Engineer: What surface does this nanobody cover on its target, the translation elongation factor EFTu-like domain-containing protein from Cellulomonas?

Analyst: Mostly strands and their neighbouring loops, plus a short helix, with exposed hydrophobic side chains among charged ones. Nothing here has been made or tested; structures and binding effects alike are predicted.

Engineer: The target sequence is: MGLFSRRTVDLQPQQPFTFVVEDLFTITAVGHVLTGRVTSGVMTRGQSAELRLPGGARPVTIRRIESRRRKQEQVLAGAEAGVVLDGFGSDDVPTKPGGDHRVIDSAALRGVELIGH

The starting nanobody is: QVQLVESGGGLVRPGGSLRLSCAASGSIYGIMNGGWYRQAPGKQRELVARIYSDGDTKYADSVKGRFTISRDNAKNAVYLQMNSLKPEDTAVYYCNAKIYDGVFGPYWGQGTQVTVSS

In silico complex, binder last:
């Protein structure tokens, strides 16, 4: 198990963090990916967090973190990342009019904070 | 393997125009958002313009009204139209794109020189 060159000694204890959202993408086998940057603390996969939407804060769990083109267990302050959240689904994606149908409004999420305790 | 290929830099006189192009090579789902940064000698790299997944844009104050960022999703490309160029715009310009190609990650181009000089 330790013979696979894995670098597990870099893991930090779960800590409070702030992640600031920049953009939203929907990717077919992955789901809704919120992209942004960790601005403080340590963001850990599986951690409970609060997504502070304009319409009210939402409890979420961090299902997936991707950074530097890899899946990550943790991301430290300063890093860009994409996250997939349990508790944030299609009904939560902001939309705006786009002709005769609605389109995703990722600008409504820009600057939103994801806060882990 | 995905690479960003930049083109369109060069030497131009003040008041002139250039169009920078940045295209993703390889098989990708798409460019999620893209942008241009620049770095002059002895200075920090600074954001010039960015275009987001919904088409919203952001510009540095020093380029507003003169530069226009755009994208072509069919070509996996991002463009920067630079009009009314000034000597202060002289820098190496870098494309940056957030790309999904089976994993998420940012990519940077190699940089293209823009020189505005009499």

Numbering is sequential along each chain, with no antibody scheme. Each candidate is compared with the parent sequence, the best so far. Give me a call on Asp56 to Ser in the binder: keep, cut, or indifferent?

Analyst: Keep; predicted binding improves, and Ser56 enters the parent sequence. This CDR2 position trades a salt bridge with the target's Arg110 for a hydrogen bond. A small neutral partner may be enough, and it removes a negative charge close to the binder's Asp54.

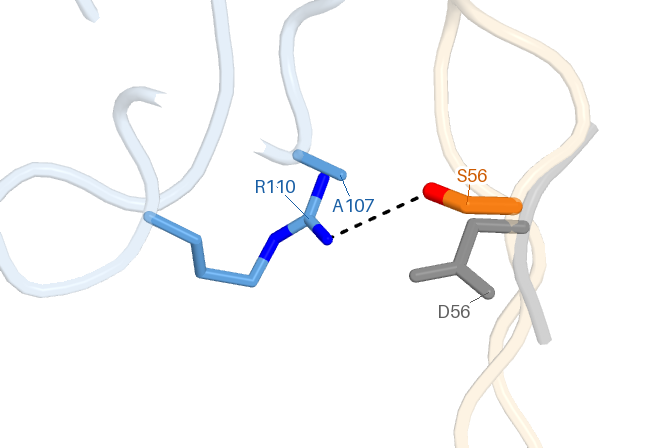
Asp56 to Ser near target Ala107 and Arg110, with the old side chain gray, the new one orange and target residues blue. Dashes in these pictures mark polar contacts in a single prediction; the description keeps to bonds found in a majority of the models.

Engineer: Say we engineer Gly102 to Leu into the binder. Gain, loss, or no real change?

Analyst: A large predicted loss. In CDR3, Gly102 only grazes the target's Arg64, and with leucine no reliable binding pose emerges. The loop in this parent may depend on glycine's flexibility, but the contacts don't settle that.

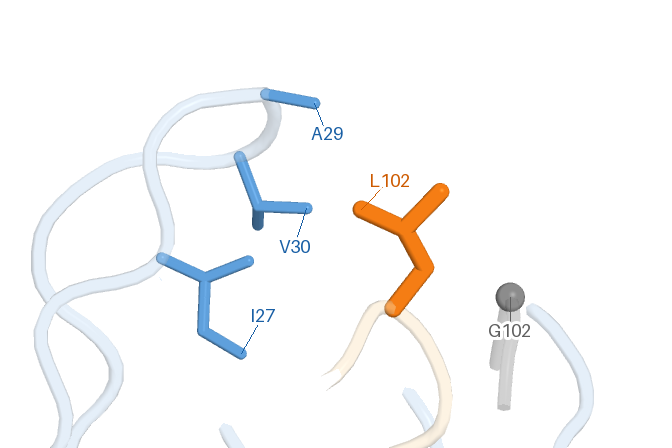
Gly102 to Leu, with target Ile27, Ala29 and Val30.

Engineer: If the binder carries Asp54 to Glu, Phe104 to Gln and Tyr107 to Gly, does binding get stronger?

Analyst: No, it is predicted to weaken sharply, with no dependable pose. Asp54 has a salt bridge to the target's Lys96 and hydrogen bonds to its Ser106 and Ala107. In CDR3, Phe104 lies against target Thr35, Glu66, Ala81 and Gly82, and Tyr107 against Arg69. The candidate lengthens a well-connected side chain and removes both rings, so the blame can't be assigned.

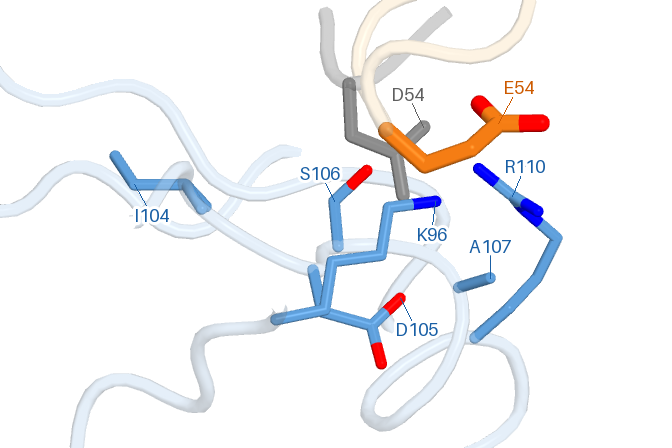
Asp54 to Glu, with target Lys96, Asp105, Ser106 and Ala107.

Engineer: Your call on Tyr52 to Thr, Ser56 to Asp and Phe104 to Arg together?

Analyst: Cut; predicted binding is far worse, and the pose becomes uncertain. The parent's Tyr52 rests on the target's Glu22, Asp23 and Arg110, a span threonine probably can't cover. Arginine brings charge to the site of Phe104's ring, while Asp56 undoes the earlier gain. Their separate effects are unknown.

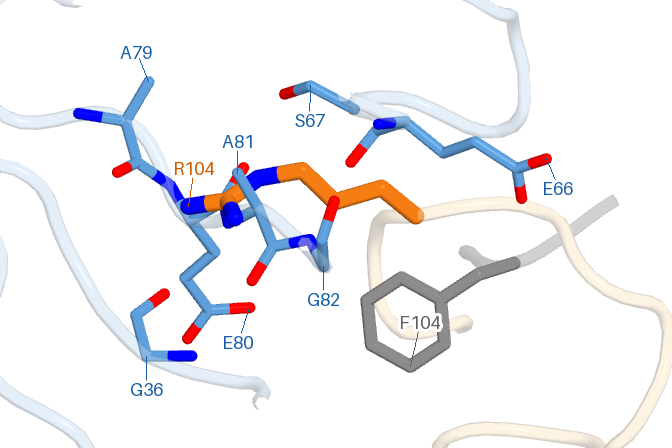
Phe104 to Arg, laid onto the parent's pose, with target Glu66, Glu80, Ala81 and Gly82.

Engineer: Say we put in Asp101 to Gly. Gain, loss, or no real change?

Analyst: A predicted loss. Neither residue at this CDR3 position keeps a steady hold on the target. Elsewhere, binder Val103 picks up target Arg70, and binder Asp54 loses a hydrogen bond to target Ser106. Any effect is probably indirect, perhaps through a looser loop.

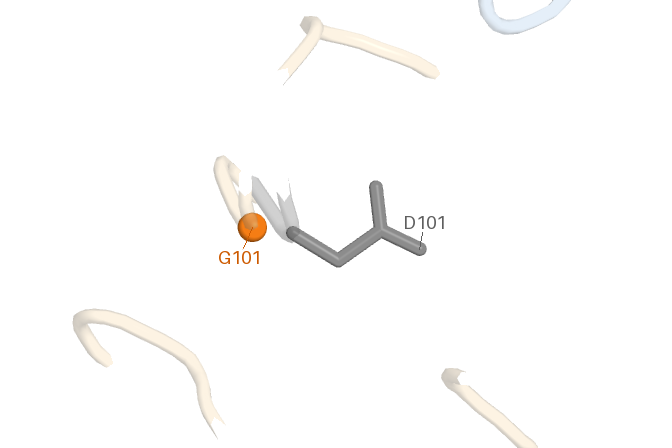
Asp101 to Gly, with no target residue close enough to draw.

Engineer: With Val103 to Arg, does the binder hold more strongly?

Analyst: No, predicted binding stays about the same, so the parent stands. Valine touches the target's Glu66 and Arg69, whereas arginine touches only Arg69. The added charge finds no salt bridge, even with Glu66 nearby.

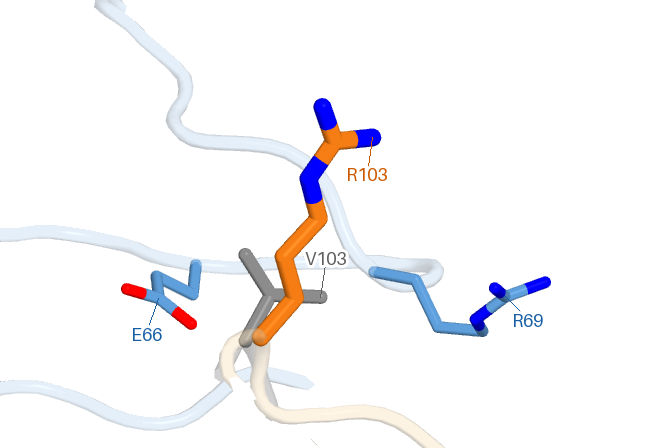
Val103 to Arg, with target Glu66 and Arg69.

Engineer: Keep, cut, or indifferent on Ser53 to Val?

Analyst: Cut; predicted binding falls steeply, leaving no convincing pose. In CDR2, Ser53 hydrogen-bonds to the target's Asp23, Ser106 and the backbone of Leu24. Valine has no hydroxyl, and its branched side chain likely crowds this polar spot.

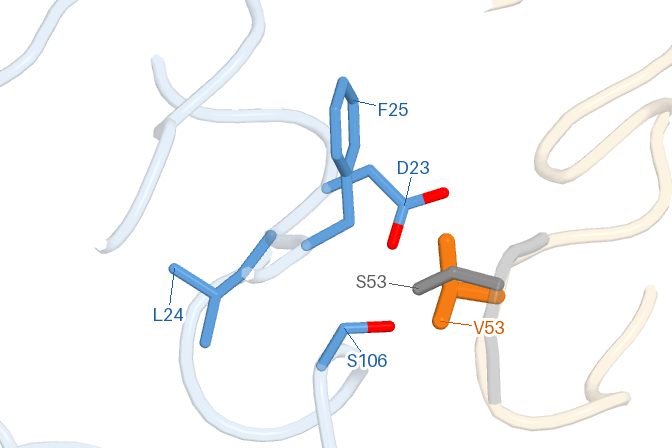
Ser53 to Val, with target Asp23, Leu24, Phe25 and Ser106.

Engineer: Suppose we engineer in Lys98 to Leu. Which way does binding go?

Analyst: A predicted gain, and Leu98 is carried forward. This CDR3 position gives up a salt bridge with the target's Glu80 and settles against its Phe25 and Thr35. Binder Phe104 also reaches Phe25, and binder Asn33 packs against target Asp23. Covering that nonpolar surface seems worth more than the charge pair.

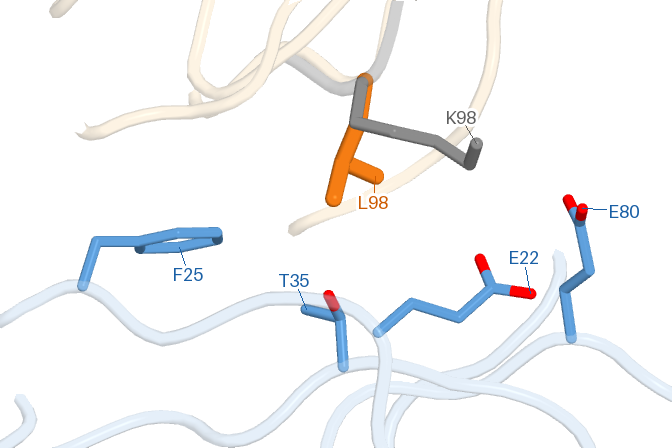
Lys98 to Leu, with target Glu22, Phe25, Thr35 and Glu80.

Engineer: Would Met32 to Gln, Gly105 to Tyr and Tyr107 to Trp strengthen binding?

Analyst: No, the prediction is much weaker binding, without a trustworthy pose. In the parent, Met32 of CDR1 lies on the target's Phe25, while Gly105 brushes its Arg69 and Tyr107 leans on it. Added polarity at Phe25 or added bulk near Arg69 could each be responsible.

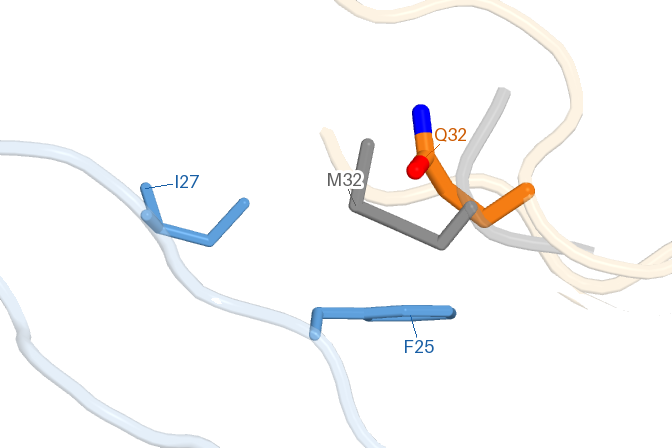
Met32 to Gln, with target Phe25 and Ile27.

Engineer: Give me a call on Pro106 to Glu.

Analyst: Indifferent; predicted binding is flat, and proline stays. It scarcely meets the target's Arg69, while glutamate sits near the like-charged Glu80. Binder Val103 gains contact with target Glu66, but binder Tyr100 loses Val30 and Asp54 loses its backbone hydrogen bond to Lys96. These shifts apparently add up to little.

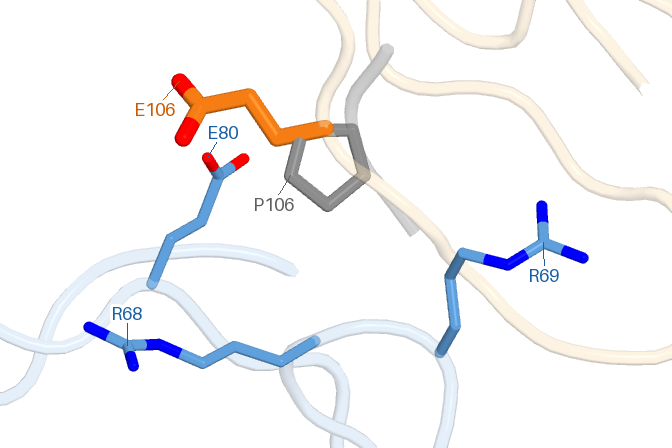
Pro106 to Glu, with target Arg68, Arg69 and Glu80.

Engineer: Say we combine Tyr100 to Lys, Phe104 to Val and Gly105 to Asp. Gain, loss, or no real change?

Analyst: A heavy predicted loss, with no settled pose. The parent's Tyr100 sits by the target's hydrophobic Ile27, and Phe104 now covers Phe25, Ile27, Val33 and Glu66. Losing both rings plausibly strips that patch, though placing a charge at Gly105, beside target Arg69, may contribute too.

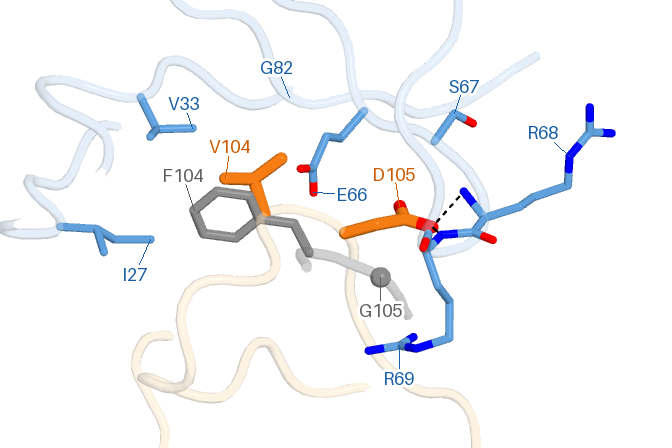
Phe104 to Val and Gly105 to Asp, with target Ile27, Val33, Glu66 and Arg69.

Engineer: If the binder carries Asp54 to Ser, Phe104 to Ser and Tyr107 to Asn, is binding stronger?

Analyst: No, it is expected to be far weaker, and the pose is unreliable. Serine can't keep Asp54's salt bridge to the target's Lys96, and small polar groups replace the rings against its Phe25 and Arg69. Every candidate replacing Phe104 has fared badly, though always with other replacements alongside.

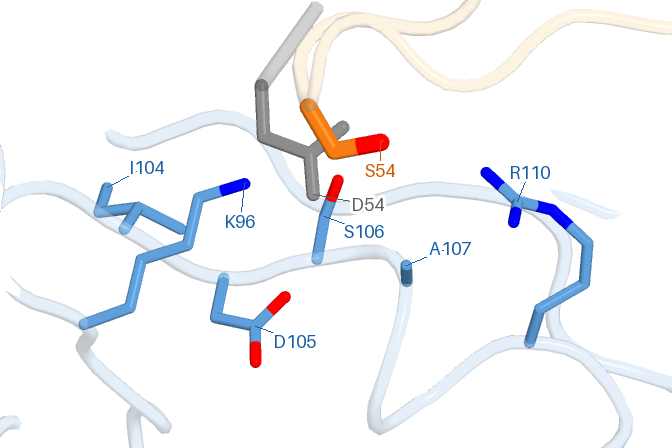
Asp54 to Ser, with target Lys96, Asp105, Ser106 and Ala107.

Engineer: What is the call on Asp101 to Gly, now that the parent has Leu98?

Analyst: Cut; predicted binding worsens here too. Position 101 still has no lasting target contact, yet binder Asn33 loses its packing on target Asp23, and Asp54 its packing on Lys96. The repeat suggests that aspartate supports the loop's shape, though the contacts don't show how.

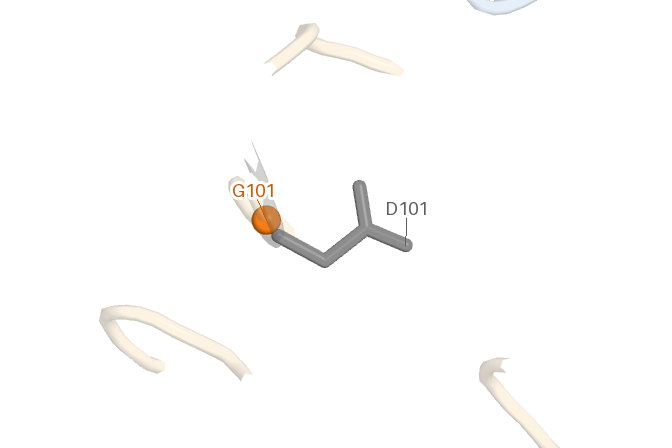
Asp101 to Gly, with no target residue within drawing range.

Engineer: Say we engineer in Leu98 to Tyr, Gly102 to Leu and Val103 to Asn. What happens to binding?

Analyst: A predicted gain, and all three join the parent sequence. Tyr98 keeps the target's Phe25 and Thr35, reaches Ala81 and hydrogen-bonds to its backbone. Leu102 rests on target Ala29 and makes a backbone hydrogen bond to Arg64. Asn103 only skims Arg64, Glu66 and Arg69, where valine packed against Arg69.

The binder's framework Tyr37 and its Asn96 now hydrogen-bond to target Glu80, and its Arg50 forms a salt bridge there. Meanwhile, Asp54 draws away from target Lys96, and Asn33 loses its packing on Asp23. No replacement can take sole credit. Leu102 alone was very costly in an earlier parent, so its value appears to depend on its neighbours.

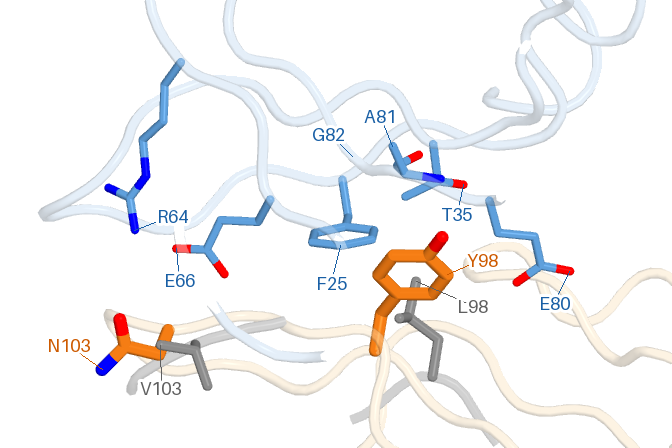
Leu98 to Tyr and Val103 to Asn, with target Phe25, Thr35, Arg64, Glu66, Glu80 and Ala81.

Engineer: Do Tyr100 to Trp, Leu102 to Glu and Tyr107 to Val make binding stronger?

Analyst: No, predicted binding weakens greatly. Trp100 touches the target's Phe25 and Ile27 but lacks tyrosine's hydrogen bonds to Thr28. Glu102 gives up Ala29 and only grazes Arg64, while Val107 still meets Arg69. Binder Tyr37 and Arg50 let go of Glu80, and Tyr98 leaves Phe25. New contacts from binder Met32 to target Ile27 and from Asp54 to target Ser106 evidently don't compensate.

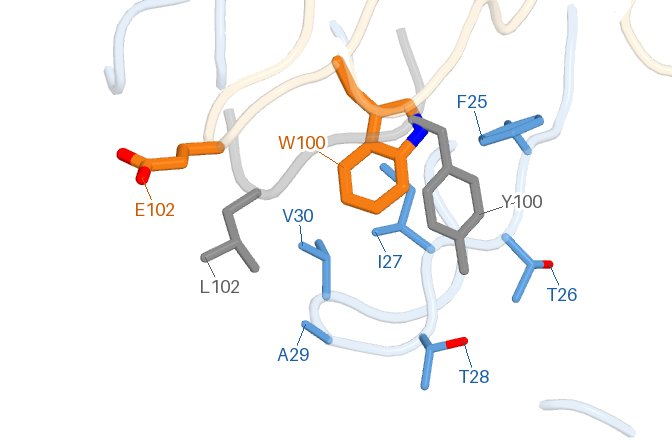
Tyr100 to Trp and Leu102 to Glu, with target Phe25, Ile27, Thr28 and Ala29.

Engineer: Keep, cut, or indifferent on Tyr98 to Lys?

Analyst: Cut; predicted binding is far worse, with no credible pose. Lysine removes the ring that covers the target's Phe25, Thr35 and Ala81, along with the hydroxyl bonded to Ala81's backbone. The starting binder accommodates lysine here, so the remodelled loop probably relies more on this packing.

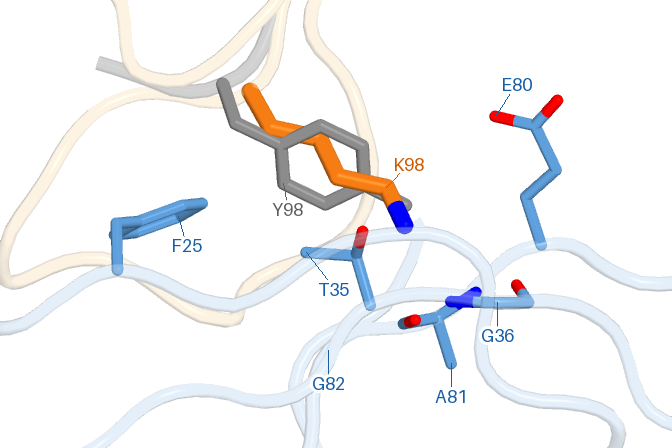
Tyr98 to Lys, laid onto the parent's pose, with target Phe25, Thr35, Glu80 and Ala81.

Engineer: Which design comes out best overall?

Analyst: The one carrying Ser56, Tyr98, Leu102 and Asn103. Its predicted binding is far better than the starting nanobody's, and its interface is modelled with confidence.

Its sequence is: QVQLVESGGGLVRPGGSLRLSCAASGSIYGIMNGGWYRQAPGKQRELVARIYSDGSTKYADSVKGRFTISRDNAKNAVYLQMNSLKPEDTAVYYCNAYIYDLNFGPYWGQGTQVTVSS

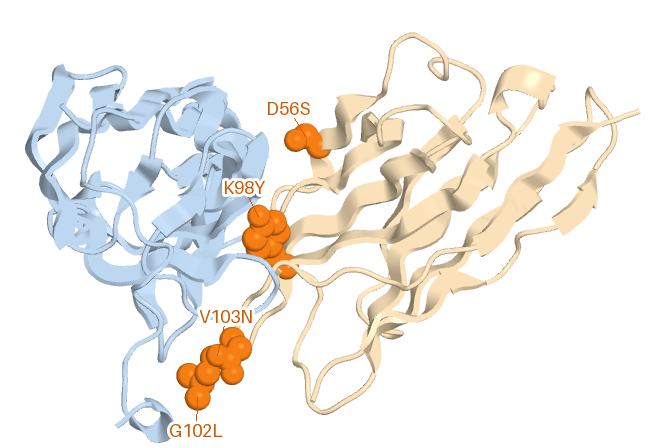
The whole final complex, with the target pale blue, the binder pale orange and side chains that differ from the start as orange spheres.

Engineer: So what does this target want from a binder?

Analyst: The predictions favor hydrophobic cover over the target's Phe25, Ile27 and Thr35, with polar partners around it. Binder position 98 does better with leucine than lysine, and the best design has tyrosine, which adds a hydrogen bond. Met32, Tyr100 and Phe104 complete that cover, and Tyr107 lies on target Arg69, although these positions are only ever changed in groups.

In CDR2, the predictions favor small hydroxyl side chains: Ser53 for the target's Asp23, Leu24 and Ser106, and Ser56 for its Arg110, with Tyr52 packed alongside. Binder Tyr37, Arg50 and Asn96 supply polar partners for target Glu80, while positions 103 and 106 tolerate the charged replacements tried.

They argue against valine at binder position 53, lysine at 98, glycine at 101, and combinations that strip CDR3 of its aromatic rings. Leucine at 102 is favored only together with Tyr98 and Asn103, so avoid adding it alone.